Side-chain swaps in a minibinder against a DUF4440 protein

The target was a DUF4440 domain-containing protein from Bacillales, possibly a single domain of it.

Target sequence: MNFERTHDAFIKDWQEAMHSGDTTKLENMTDDYTVVFYDENVLEPATFTKAEAIAGMRSSAADLKGMKKRFDDRVISMKTETRAVVFYRMHIIHEGRSLAELFTIEHWTEEEGQWLLAAEIQQRVR

Starting binder sequence: MTKEEIKQTIIDIYENSDDPFTKIFMFYEENGGSLSEEEKKEILEDIKEIYGEDTFLYQLLDAPIN

Structure prediction before any mutation:
């Protein structure tokens, strides 16, 4: 499957998750999936294991249920036929207002015909 | 663009722009294709020495390589 179509579906699945509070469709990750979070007001980045990242994703969808994510300035960079990097600016939108803005780098890898999220790196806007 | 020109442009954006990460990522995606893999690694090492490995900038420049 064309990776751009896969990532379009991922964005759509996020919007569905923000409505329903259910992140199950988003949880297609490698076994060693990790998240790194940067915030310039915190001395060191926070690193999360796969289990911690899934728990955080579930909590976020539940806590922000009814809000929207807006994905701006998306760039997809194909490293190989089976590896991709995605960059975007993401906003959390509530009642037409942006409550949060984050830059995101995603690493994706294709395993046995399925694209899996391999890593996520985020930076909160300064 | 040469390796040095690309590196210096990244540094200038990072230090002077209100919105550096989007500009840097788009700039590097647009202009970095002429660089060899070794040249990309050299830029990454120089950025690591100047700003540190534990920065979002490092991750952003490392992503196209690894």

All structures and outcomes here were computed by a model, and none was measured.

Step 1 made the binder swaps Pro20Asp, Asp54Trp, Phe56Ser and Gln59Trp, and was predicted to bind far worse than the starting design, the first incumbent. The model could not place the variant reliably. In the incumbent, Phe56 of helix 4 lay among the target's strand residues Tyr38, Phe103, Ile105, Ile121, Gln122 and Gln123, with Gln59 beside it on Tyr38 and Ile121. Loop residue Asp54 touched target Pro45, while Pro20 had no lasting contact. A small, polar serine would leave the largely hydrophobic Phe56 site unfilled, a plausible cause, though the tryptophans may also have crowded the interface.

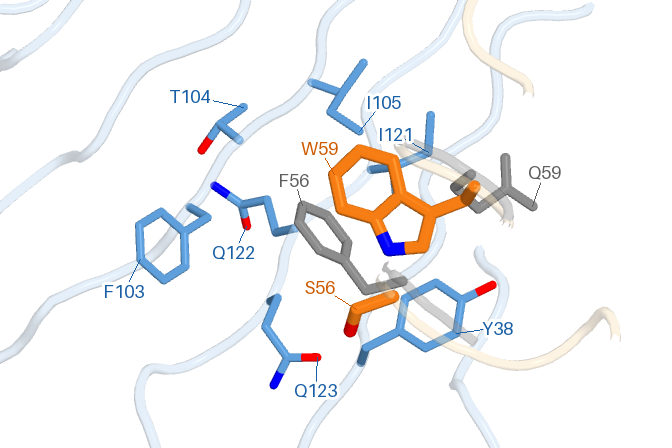
Phe56Ser and Gln59Trp laid onto the earlier design's pose near target Tyr38, Phe103, Ile105 and Ile121, with old side chains gray, new ones orange and target residues blue. In every panel, a dashed line is a polar contact in that particular model; the text goes by what most predictions agree on, which may be fewer bonds.

Step 2 combined Thr22Arg, Gln59Val, Ala63Phe and Asn66Ser, and came out behind in the prediction. In helix 2, Arg22 kept threonine's contacts with target Asp73 and Phe87 but lost its hydrogen bond to Arg89, whose positive charge may have disfavored another arginine nearby. Val59 still met Tyr38 and Ile121. Phe63 touched target His107 in place of Val85, and the backbone hydrogen bonds from positions 63 and 66 to target Lys79 disappeared. Gains elsewhere, including a salt bridge from binder Glu29 to Lys79, apparently did not compensate.

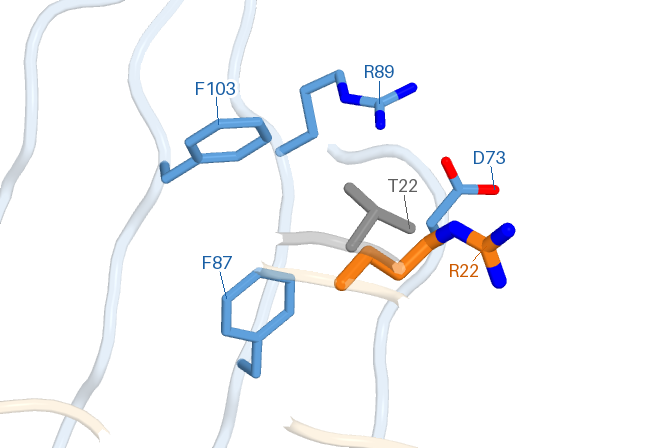
Thr22Arg with target Asp73, Phe87, Arg89 and Phe103.

Step 3 introduced Phe21Glu, Phe25Met, Asp54Gly and Ala63Leu, which together were expected to reduce affinity greatly. No dependable binding mode emerged. In the incumbent's helix 2, Phe21 had rested against target Phe103 and Gln123, and Phe25 against Val75 and Phe87. Putting a carboxylate against Phe103 was probably costly, and leucine may have been too bulky where Ala63 approached Val85, but the effects could not be separated.

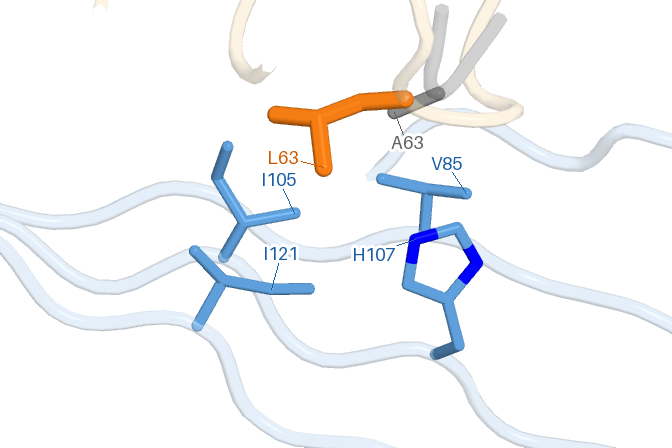
Ala63Leu laid onto the earlier design's pose, with target Val85, Ile105, His107 and Ile121.

Step 4, Phe21Tyr with Met26Lys, gave a better predicted binder and became the incumbent. Tyr21 kept an aromatic ring against target Phe103 and touched Phe87 in place of Gln123. Lys26 retained methionine's contact with Val75 but not with Asp73, so no salt bridge to that aspartate explained the gain. Both swaps may have preserved nonpolar contact while offering a polar tip to water. Neither was tried alone.

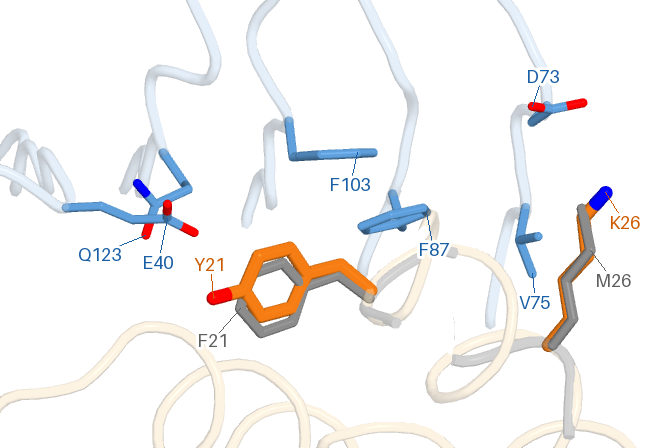
Phe21Tyr and Met26Lys with target Asp73, Val75, Phe87, Phe103 and Gln123.

Step 5 paired Glu29Thr with Phe56Ile and was predicted to weaken binding severely. Its position on the target was uncertain. Glu29, in helix 2, had hydrogen-bonded to target Ser77, which the shorter threonine might not reach. Isoleucine kept position 56 hydrophobic, but a compact, branched side chain probably could not span the site from Tyr38 to Phe103 as the flat ring had.

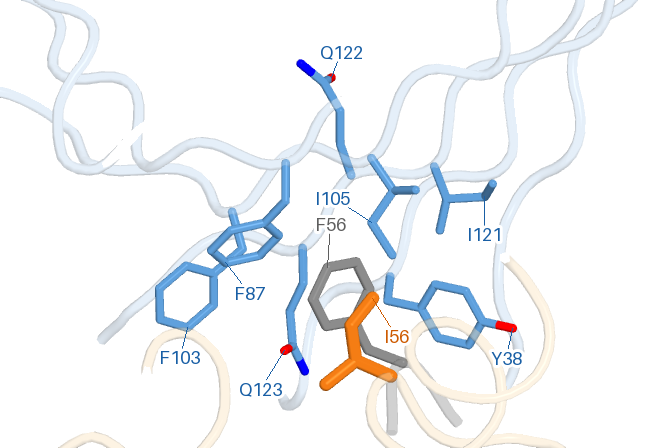
Phe56Ile with target Tyr38, Phe103, Ile105, Ile121 and Gln123.

Step 6 tried Thr22Met alone, and the variant was predicted to bind worse. Methionine still touched target Asp73 and Phe87, but the hydrogen bond to Arg89 was gone, and binder Tyr21 lost contact with Phe87. As with arginine in step 2, a longer side chain had replaced the hydroxyl-bearing one, suggesting that this site favored a small hydrogen-bonding partner for Arg89.

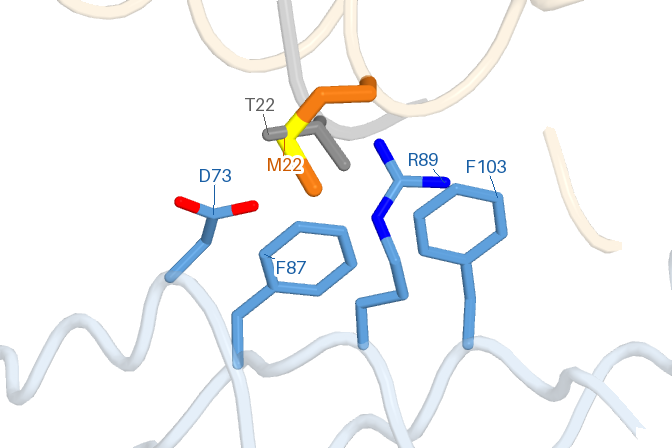
Thr22Met with target Asp73, Phe87, Arg89 and Phe103.

Step 7, the single swap Gln59Leu, yielded a poorer predicted binder. In this incumbent, Gln59 both lay against target Tyr38 and Ile121 and hydrogen-bonded to Tyr38. Leucine kept the nonpolar contacts but, like the earlier valine, had no amide to form that bond. The binder's Thr22 also lost its bond to Arg89, and Asp54 its contact with Pro45, hinting at a wider shift in the fit.

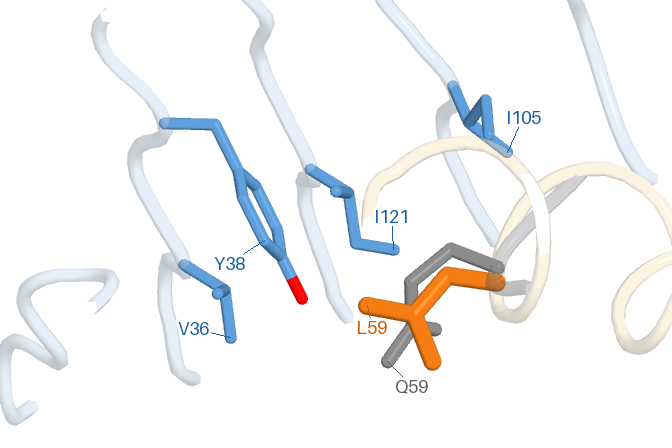
Gln59Leu with target Val36, Tyr38, Ile105 and Ile121.

Step 8 made Asp19Glu, Tyr21Asp, Lys26Ala and Phe56Leu, and fell far behind in the prediction. The model found no convincing arrangement for the complex. Loop residue Asp19 had formed a salt bridge with target Arg89, and glutamate kept the charge while altering the reach. Alanine shortened the side chain that had touched Val75. The likelier damage was the removal of the rings at 21 and 56, both of which had met target Phe103.

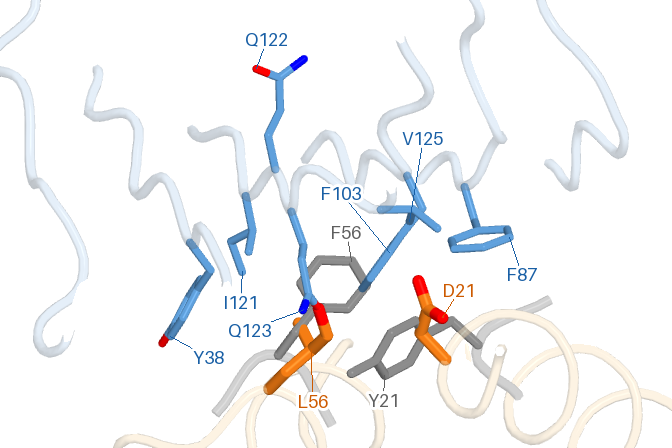
Phe56Leu and Tyr21Asp with target Tyr38, Phe87, Phe103, Ile121 and Gln123.

Step 9 changed only Phe25Tyr, was expected to enhance affinity, and was carried forward. Tyr25 lay against target Val75 and Phe87, just as phenylalanine had, so the contacts did not explain the gain. The position evidently had room for a polar end on a side chain that still covered this nonpolar patch.

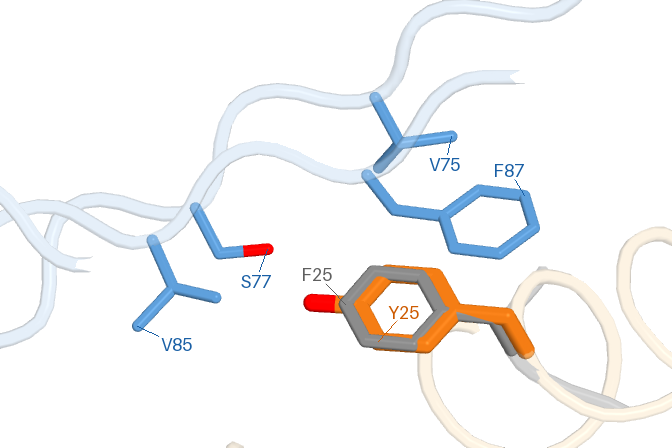
Phe25Tyr with target Val75, Ser77, Val85 and Phe87.

Step 10 joined Glu53Ala to Ala63Gly and produced a much poorer predicted binder. Loop position 53 only grazed target Tyr38 before and after. Ala63 had brushed Lys79, Val85, Ile105 and His107, and glycine lost the touch on Ile105. Binder Tyr25 gained a hydrogen bond to Ser77, while Gln59 lost its bond to Tyr38. These changes seemed small for the outcome, and glycine's flexibility may also have loosened helix 4.

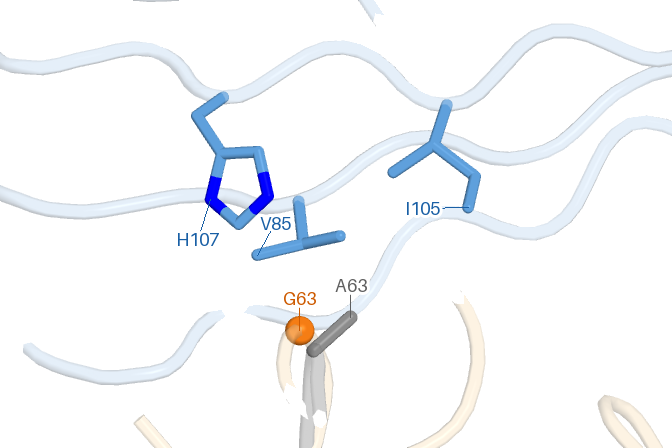
Ala63Gly with target Val85, Ile105 and His107.

Step 11, Asp54Met with Leu60His, was predicted to bind far worse. The variant had no trustworthy placement. Leu60, in helix 4, had sat against target Phe87 and Ile105, a hydrophobic surface likely ill suited to a polar imidazole. Replacing Asp54, next to target Pro45, may also have disturbed the loop leading into that helix.

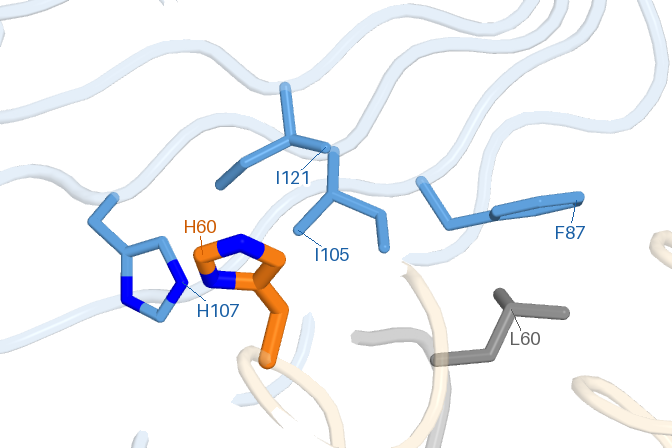
Leu60His laid onto the earlier design's pose, with target Phe87, Ile105, His107 and Ile121.

Step 12 brought together Tyr25Phe, Lys26Ile, Glu29Gln and Leu60Val, and was expected to reduce affinity sharply. Positions 25, 26 and 29 all stayed on target Val75, and Gln29 kept the hydrogen bond to Ser77. The clearest local loss was at 60, where the shorter valine left Phe87 and only skimmed Ile105. Binder Phe56 gained contact with Phe87, but Tyr21 lost a contact it had been making with Gln123, and Thr22 its bond to Arg89. Undoing step 9 may have added to the cost.

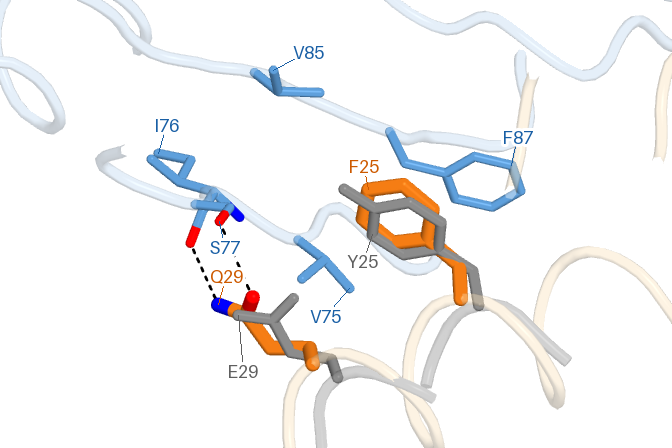
Tyr25Phe and Glu29Gln with target Val75, Ser77, Val85 and Phe87.

Step 13 combined Glu29Val and Leu60Tyr, and the pair was predicted to weaken binding greatly. The model did not settle on a reliable complex. Valine could not reproduce Glu29's hydrogen bond to target Ser77, and tyrosine may have been too large for leucine's space against Phe87 and Ile105. With the histidine and valine variants, this suggested a narrow tolerance at 60, although that position was never changed alone.

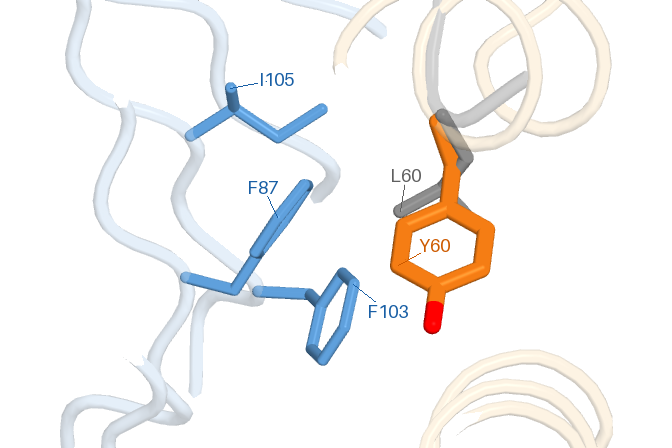
Leu60Tyr with target Phe87, Phe103 and Ile105.

Step 14 made Lys26Tyr and Ala63Gly, and came out far behind in the prediction. Tyr26 still touched target Val75, and Gly63 formed a backbone hydrogen bond to Lys79. Binder Tyr25 and the Pro64 backbone gained bonds to Ser77, and Phe56 reached Phe87. However, Glu29 lost its own bond to Ser77, and Thr22 drew away from Asp73 and Phe87. The contacts gave no clear explanation, but the glycine shared with step 10 again pointed to a less stable helix.

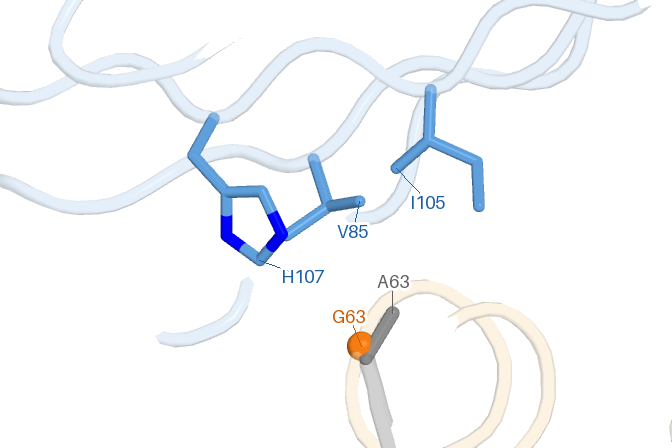
Ala63Gly with target Val85, Ile105 and His107.

Step 15 introduced Lys7Leu, Tyr25Arg, Glu29Gln and Pro64Gln. It was predicted to bind far better and became the incumbent. Arg25 kept the contacts with target Val75 and Phe87 and extended to Phe103. Arginine's long aliphatic stem can cover nonpolar surface, and its guanidinium can interact favorably with aromatic rings. Gln64 kept proline's backbone hydrogen bond to Lys79 and added contact with Phe87. Binder Leu60 now reached Phe103 and Ala63 reached Phe87, perhaps because removing proline let the end of helix 4 settle differently.

Meanwhile, Gln29 ceased to make lasting contact, Lys26 left target Val75, and Thr22 left Asp73 and Phe87. Position 7, in helix 1, was outside the interface before and after. The interface seemed to have concentrated on Phe87 and Phe103, though no single swap could be credited.

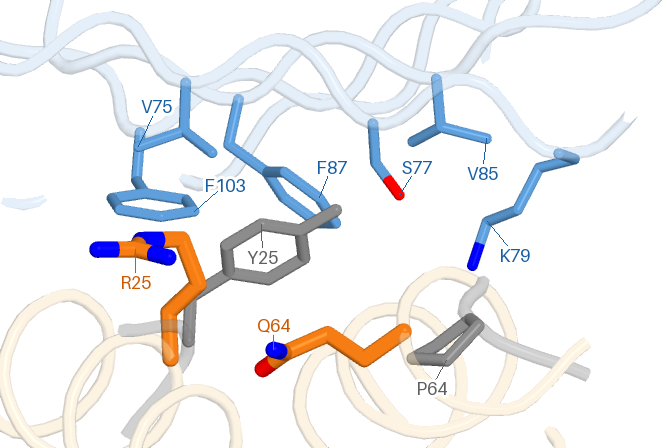
Tyr25Arg and Pro64Gln with target Val75, Lys79, Phe87 and Phe103.

Step 16, Gln64Tyr alone, was expected to reduce affinity. Tyrosine preserved both the backbone bond to target Lys79 and the contact with Phe87, but binder Arg25 lost its contact with Phe103. The bulkier ring may have disturbed how neighboring side chains shared this surface.

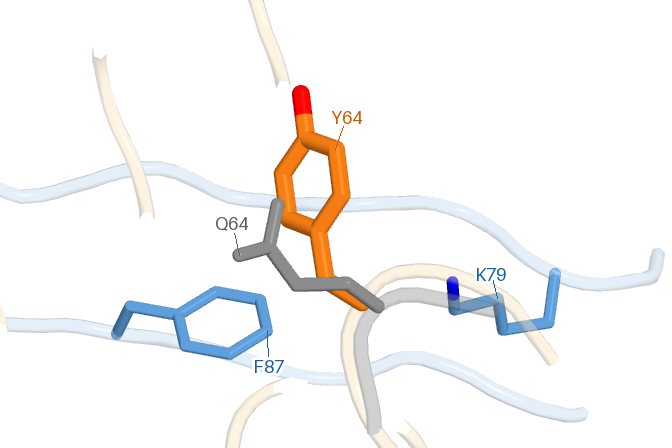
Gln64Tyr with target Lys79 and Phe87.

The best design overall was that of step 15, a far better predicted binder than the start, with a confidently modelled interface. It carried Lys7Leu, Phe21Tyr, Phe25Arg, Met26Lys, Glu29Gln and Pro64Gln.

Final binder sequence: MTKEEILQTIIDIYENSDDPYTKIRKFYQENGGSLSEEEKKEILEDIKEIYGEDTFLYQLLDAQIN

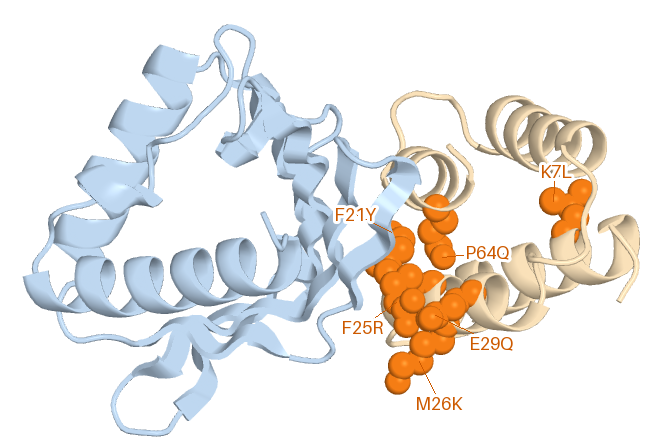
The whole final complex, with the target pale blue, the binder pale orange and side chains that differ from the start as orange spheres.

The predictions favored a binder that covered the target's hydrophobic strand surface with closely fitted side chains. Helix 4 supplied Phe56 for the site around target Tyr38, Phe103, Ile105 and Ile121, and Leu60 for Phe87, Phe103 and Ile105. Helix 2 supplied an aromatic ring at 21 against Phe103, and at 25 a long side chain with a polar end, arginine in the best design, across Val75, Phe87 and Phe103. Around this core, the favored design had Asp19 and Thr22 paired with target Arg89, Gln59 beside Tyr38, and Ala63 and Gln64 against Phe87. Backbone hydrogen bonds ran from Asp54 to Tyr38, from 63 and 64 to Lys79, and from Asn66 to Arg83. Direct contacts from 26 and 29 were dispensable in that design.

Single swaps argued against methionine at 22, leucine at 59 and tyrosine at 64. On the less certain evidence of combined swaps, the predictions also disfavored losing the ring at 56, placing an acid at 21, replacing Leu60 with a shorter, bulkier or polar residue, and putting either glycine or a large side chain at 63.